Biochemist: The target is a bacterial dihydrofolate reductase: MIILVAAVAKNNVIGKENDLPWYLPEDLKRFKRLTTGKTVLMGRKTYDSIIRRLGKPLPNRKNVVVTRDANFKAPEGVEIYHSLDAALAKYGNEHLFVIGGGEIYRQTIDRADKLEITHVDQQIDGDAFFPEIDEKKWKKTEEEPHEGYTFVTYERN

The starting design is a 72-residue minibinder: NRPLTKREFLIVYQAELIEDDRKNFRNLARQLKEAVRNGSSKEEIMEILREMRVTRRSIRASVKKIKKLVKQ

The predicted pose of the binder on its target:
Amino acid sequence: MIILVAAVAKNNVIGKENDLPWYLPEDLKRFKRLTTGKTVLMGRKTYDSIIRRLGKPLPNRKNVVVTRDANFKAPEGVEIYHSLDAALAKYGNEHLFVIGGGEIYRQTIDRADKLEITHVDQQIDGDAFFPEIDEKKWKKTEEEPHEGYTFVTYERN
Amino acid sequence: NRPLTKREFLIVYQAELIEDDRKNFRNLARQLKEAVRNGSSKEEIMEILREMRVTRRSIRASVKKIKKLVKQ
Repeated sequence: MIILVAAVAKNNVIGKENDLPWYLPEDLKRFKRLTTGKTVLMGRKTYDSIIRRLGKPLPNRKNVVVTRDANFKAPEGVEIYHSLDAALAKYGNEHLFVIGGGEIYRQTIDRADKLEITHVDQQIDGDAFFPEIDEKKWKKTEEEPHEGYTFVTYERN
Repeated sequence: NRPLTKREFLIVYQAELIEDDRKNFRNLARQLKEAVRNGSSKEEIMEILREMRVTRRSIRASVKKIKKLVKQ
């Protein structure tokens, strides 16, 4: 099962220059609850952002980084793949959480079984985007509103 | 109670990650005992030890990050 997890502004922005344009404590708690003990898959830029913010890879999760950089190095316990297809072949039959960035989301959304989206009620300037969620392919199955954002679960039609 | 600043939230969040890592380390120690008692392979035991090492490093990284956030 492939699950995309993202926080998305009204204008589909997910980030700007390796930084999140908002601070959502309940979204961080939800992210940790969803992904702890599981496998998370990300691109190089998302990995670097996590290191900058936390000082370490995501703890208590199998961190999988996809990059074409043959010289990329990561701490012990982080898995490196140079092909998205190779990573999906290895981990795609588990509960695999795709956590960004925009390029990885674009390449995986058509293969995903579920989207766990935080819809942020703001339009924000940014340079990384989440792909369009096609309402013909995806239906909302759960909604949890909060002040200024909503957690939405999408499943395939 | 008052809302935390972003810096204060990040410090508390790192402390929570430390709590989770300590729990994970205890679970790994339990798994190690079971693996030994059940005659598990060397490879399985070494994998548990690797996970324990990674968890210990994660705790140290959280402490370092907290120190950096405090000094800002």

Where does it sit?

Structural biologist: Two binder helices lie across a site running from the target's hydrophobic Y23, P25, L28 and L54, past its basic K32 and K56, to its N60 and E76. All structures and binding outcomes here are computed, not measured. Each step makes a substitution in the template, the best design so far.

Biochemist: What does L10W do?

Structural biologist: Binder L10, on the first helix, has no steady contact with the target. Tryptophan ranks higher and enters the template. It reaches target L28 and R53, so its large ring probably fills space that leucine leaves open.

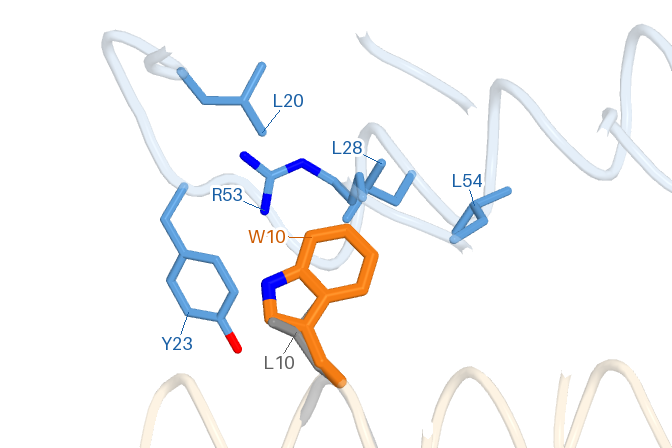
L10W near target L28, R53 and L54, with the old side chain gray, the new one orange and target residues blue. The close-ups each come from a single predicted structure, whose polar contacts are dashed; some don't hold up in repeat predictions, and the text doesn't count them.

Biochemist: And Y13L, a turn along that helix?

Structural biologist: Binder Y13 rests against target L54. Leucine is a predicted loss. It only grazes that residue, and binder L17 loses contact with target K32, suggesting that leucine fills this space less well than a ring.

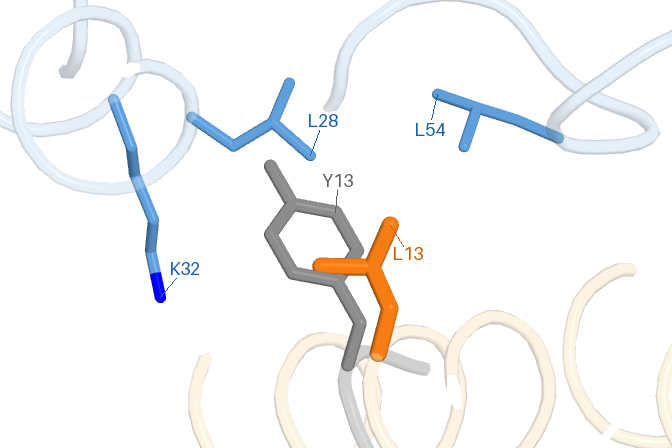
Y13L beside target L28, K32 and L54.

Biochemist: What about Y13S?

Structural biologist: This replaces the same tyrosine against target L54. Computed binding drops sharply, and the binder cannot be placed reliably. Losing so much packing surface is a plausible cause. Tyrosine stays.

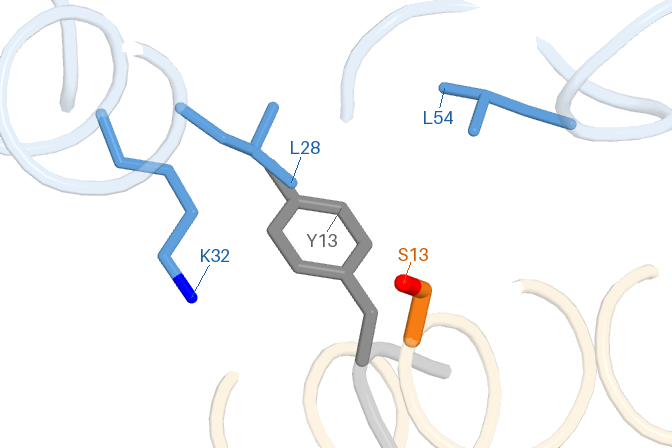
Y13S with target L28, K32 and L54.

Biochemist: How does A61H fare on the second helix?

Structural biologist: Binder A61 lies against target K56. Histidine is inferior by the score and is dropped. It touches the same lysine and finds no new partner, so its bulk may simply be awkward there.

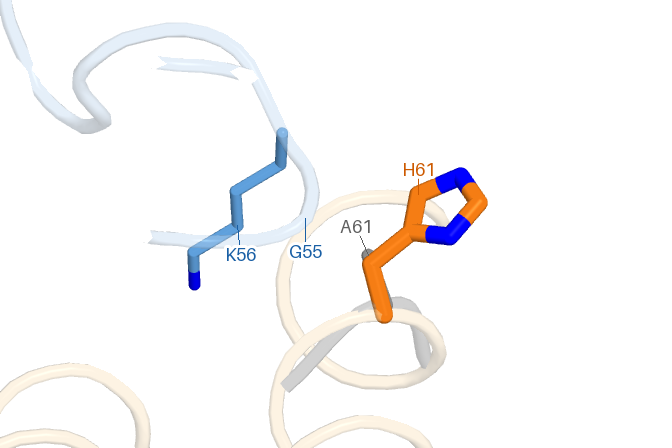
A61H next to target G55 and K56.

Biochemist: What happens with R50H?

Structural biologist: Binder R50, also on the second helix, contacts target E76 and sits near the like charge of target K62. The variant ranks lower, so arginine remains. Histidine keeps the glutamate contact, adds a hydrogen bond to it and removes the charge apposition. These contacts don't explain the loss.

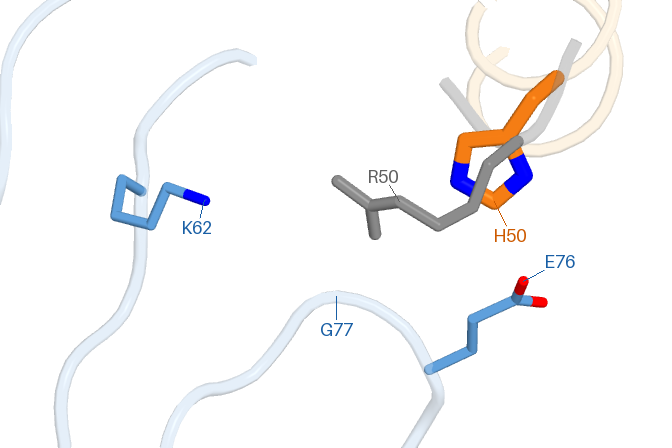
R50H among target K62, E76 and G77.

Biochemist: And N24D?

Structural biologist: Binder N24, on the first helix, hydrogen-bonds to target N60. Aspartate brings a large predicted loss and is not kept. There is no dependable model of this complex, but aspartate lacks the amide's hydrogen-bond donor and adds charge near binder D20 and D21. Either could hurt.

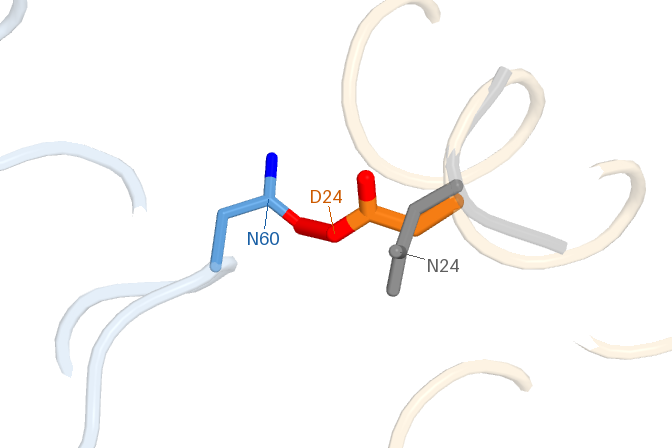
N24D alongside target N60.

Biochemist: What comes of S58H?

Structural biologist: Binder S58, on the second helix, has side-chain and backbone hydrogen bonds with target K56. Computed binding goes down, so serine stays. Histidine keeps only the backbone bond while leaning on target K56 and P59. That lysine gains a hydrogen bond with binder Q14 but loses its salt bridge to binder D21, apparently a poor exchange.

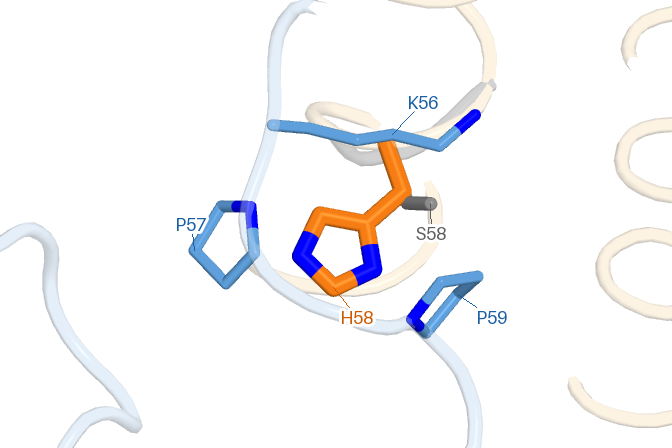
S58H near target K56, P57 and P59.

Biochemist: How about F9K?

Structural biologist: Binder F9, early in the first helix, covers target Y23, P25 and L28. Lysine makes a far poorer predicted binder and is discarded. No trustworthy placement emerges, presumably because a flexible, charged side chain suits this hydrophobic patch badly.

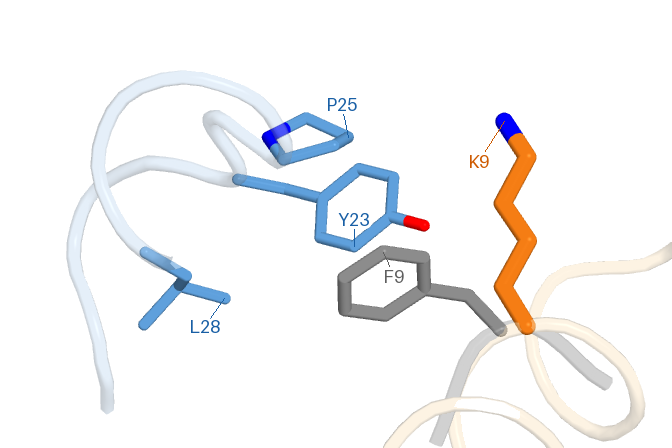
F9K laid onto the earlier design's pose, with target Y23, P25 and L28.

Biochemist: What does K65T change?

Structural biologist: Binder K65, late in the second helix, touches target L54 and hydrogen-bonds to the backbone of target R52. The ranking is about level, and the template keeps lysine. Threonine bonds to the backbone of target L54 instead, which may compensate.

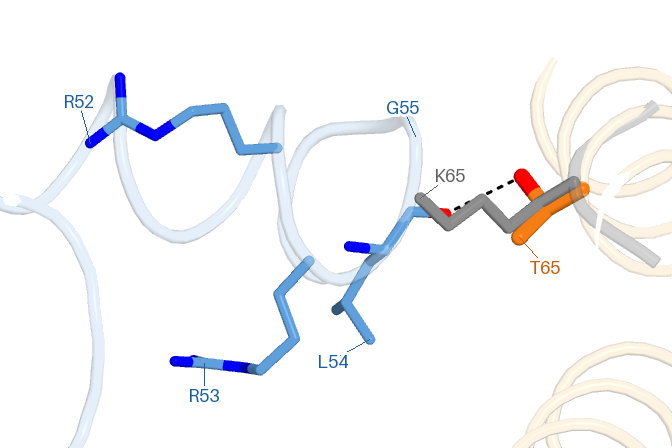
K65T beside target R52, R53, L54 and G55.

Biochemist: And F9I?

Structural biologist: Again this replaces the ring spanning target Y23, P25 and L28. Isoleucine ranks far lower. It retains only the proline contact, and binder L17 leaves target K32. Binder Y13 gains target L28 and binder E16 forms a salt bridge with target K32, but these apparently cannot replace the ring's coverage.

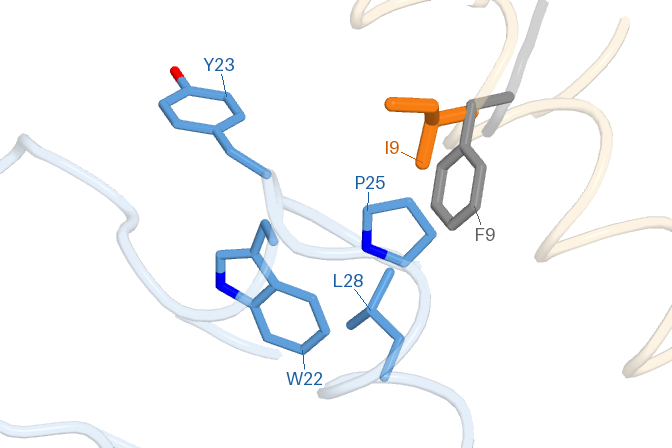
F9I with target W22, Y23, P25 and L28.

Biochemist: Where does R50L land?

Structural biologist: The binder's arginine lies against target E76, near target K62. Computed binding is essentially unchanged, as is the template. Leucine still touches the glutamate, while binder V54 loses it and binder L17 loses target K32. Relief of charge repulsion may offset the lost packing.

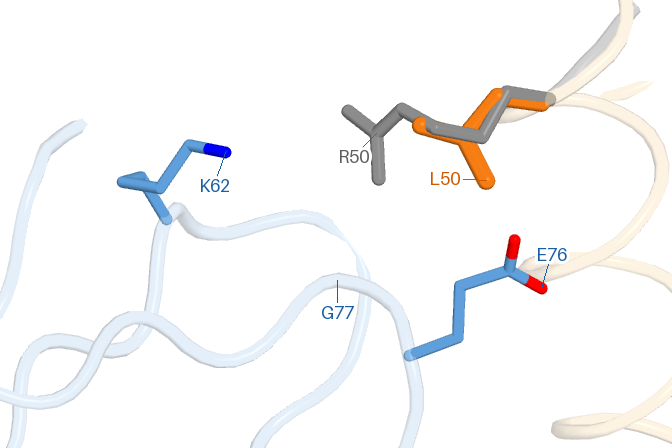
R50L near target K62, E76 and G77.

Biochemist: What about F9L?

Structural biologist: Leucine takes the place of the phenylalanine over target Y23, P25 and L28. It is far inferior by the score, so phenylalanine stays. Leucine reaches only target Y23. Binder Y13 picks up target L28, but binder W10 loses it, and binder L17 loses target K32. Hydrophobicity alone seems insufficient without the ring's breadth.

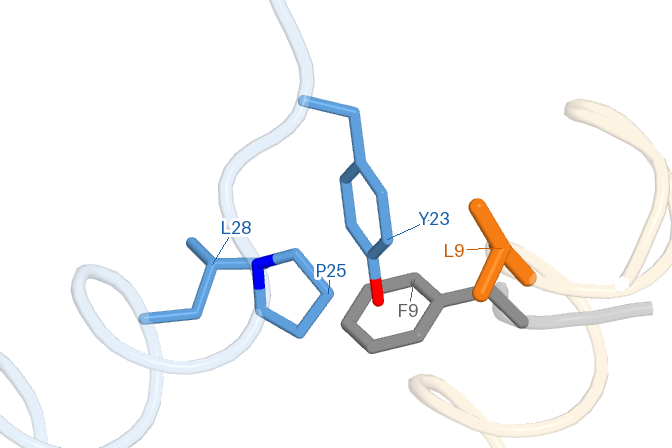
F9L beside target Y23, P25 and L28.

Biochemist: How does L17D turn out?

Structural biologist: Binder L17, midway along the first helix, contacts target K32 and P59. This step is a predicted gain, and aspartate joins W10 in the template. It forms salt bridges with both target K32 and K56 while still touching target P59. Binder Q14 also gains a hydrogen bond to target K56. Binder D20 and D21 give up their salt bridges, and binder S58 its backbone bond, so a carboxylate placed between the lysines seems worth more than the earlier arrangement.

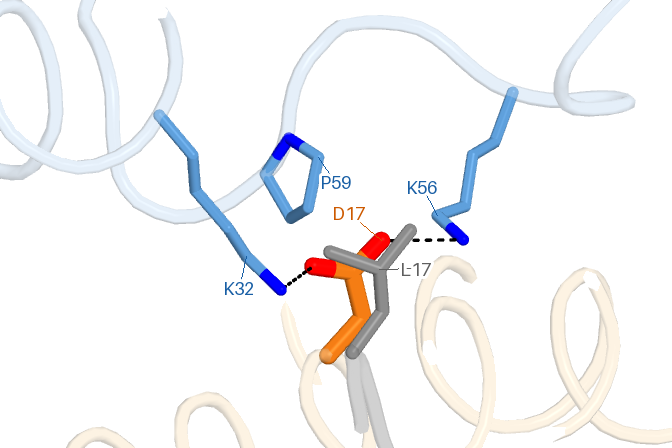
L17D with target K32, K56 and P59.

Biochemist: And D17Y on that template?

Structural biologist: Binder D17 bridges target K32 and K56. With tyrosine, computed binding falls steeply. The ring contacts target K32, P59 and R61, hydrogen-bonding to the arginine, and binder D20 and S58 recover their lost bonds. However, both aspartate salt bridges go, along with binder Q14's bond to target K56, which probably outweighs those additions.

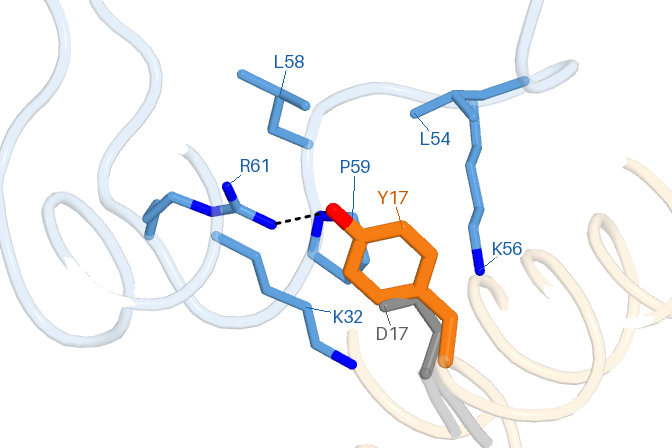
D17Y among target K32, K56, P59 and R61.

Biochemist: What does Y13F do?

Structural biologist: In the current template, binder Y13 rests on target K32. Phenylalanine ranks about the same and is not adopted. It contacts target L28, K32 and L54, suggesting that the ring suffices without the hydroxyl.

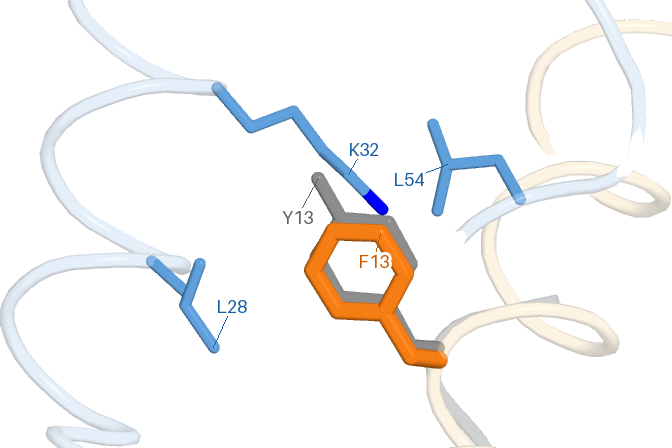
Y13F near target L28, K32 and L54.

Biochemist: And E16D?

Structural biologist: Binder E16, on the first helix, only brushes target K32. There is no clear predicted gain or loss, so glutamate stays. Aspartate is just as peripheral, which may explain the tolerance, although binder Y13 gains target L28 and binder D20 pairs with target K32.

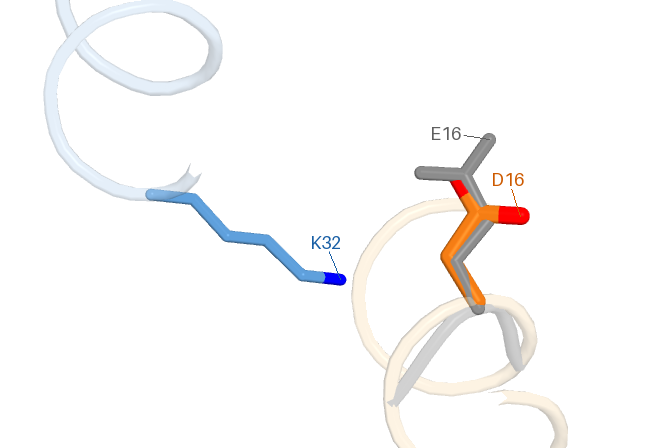
E16D alongside target K32.

Biochemist: What happens with D17F?

Structural biologist: This replaces the carboxylate between target K32 and K56. The result is a far poorer predicted binder, and aspartate is retained. Phenylalanine touches both lysines and target L54 and P59, but cannot pair with a charge, and binder Q14 loses its bond to target K56. Despite new contacts from binder Y13 and D20, charge at this position seems to count for more than packing.

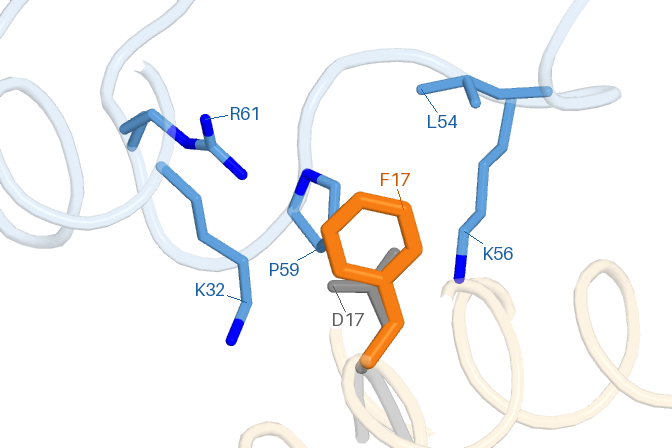
D17F beside target K32, L54, K56 and P59.

Biochemist: How does Y13W compare?

Structural biologist: The binder's tyrosine lies against target K32. Tryptophan is roughly equal by the score, leaving the template as it is. It contacts target L28 and K32, consistent with a position that accepts aromatic rings of different sizes.

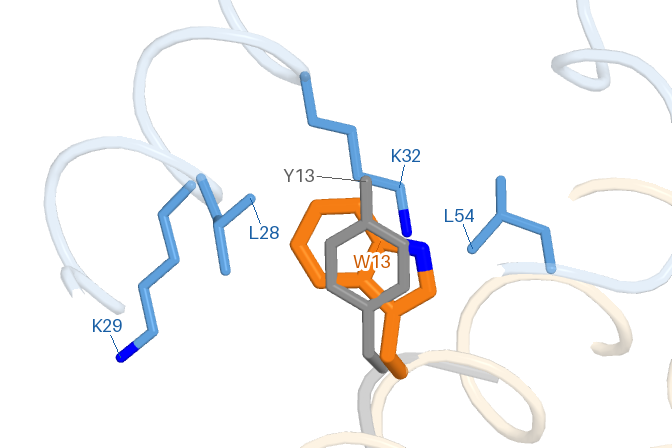
Y13W with target L28, K29, K32 and L54.

Biochemist: And T5M?

Structural biologist: Binder T5, in the loop before the first helix, scarcely reaches target Y23. Computed binding holds about steady, and threonine stays. Methionine makes the same glancing contact, probably because the position lies at the edge of the interface.

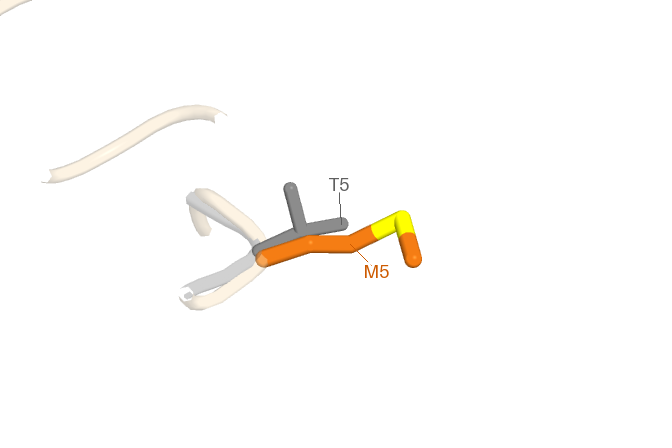
T5M, with no target residue close enough to be drawn.

Biochemist: Which design is best overall?

Structural biologist: The one carrying L10W and L17D, which ranks far higher than the start and has a confidently predicted interface: NRPLTKREFWIVYQAEDIEDDRKNFRNLARQLKEAVRNGSSKEEIMEILREMRVTRRSIRASVKKIKKLVKQ

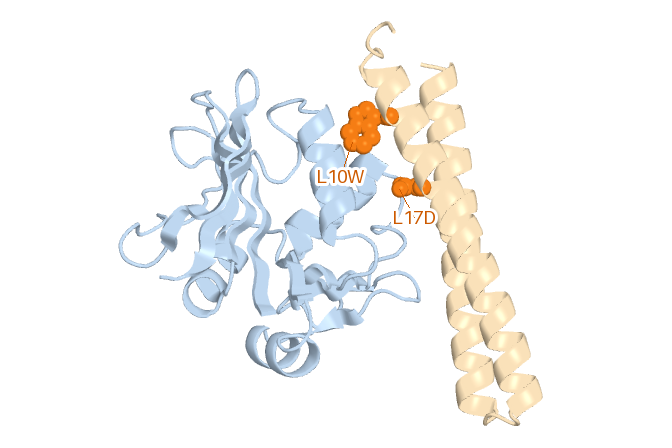
The final complex, with the target pale blue, the binder pale orange, and the L10W and L17D side chains as orange spheres.

Biochemist: So what does this target want from a binder?

Structural biologist: The predictions favor broad aromatic rings over the hydrophobic patch and a negative charge between the lysines. On the binder, that means F9 across target Y23, P25, L28 and K29, W10 against target L28, R53 and L54, and D17 pairing with target K32 and K56. Binder position 13 also favors a ring, with tyrosine, phenylalanine and tryptophan about equal.

Around that core, binder Q14 and S62 hydrogen-bond to target K56, and binder R53 and R57 form salt bridges with target E76, though no step tests their worth. Binder position 24 favors asparagine over aspartate, even though binder D21 is the one bonding to target N60 in the final model. T5M, E16D, R50L and K65T make little difference.

The predictions most strongly disfavor losing the binder's ring at position 9, serine at 13, an aromatic ring in place of the aspartate at 17, and aspartate at 24. They also count against leucine at 13, histidine at 50, and histidine in place of the binder's small S58 and A61 beside target K56.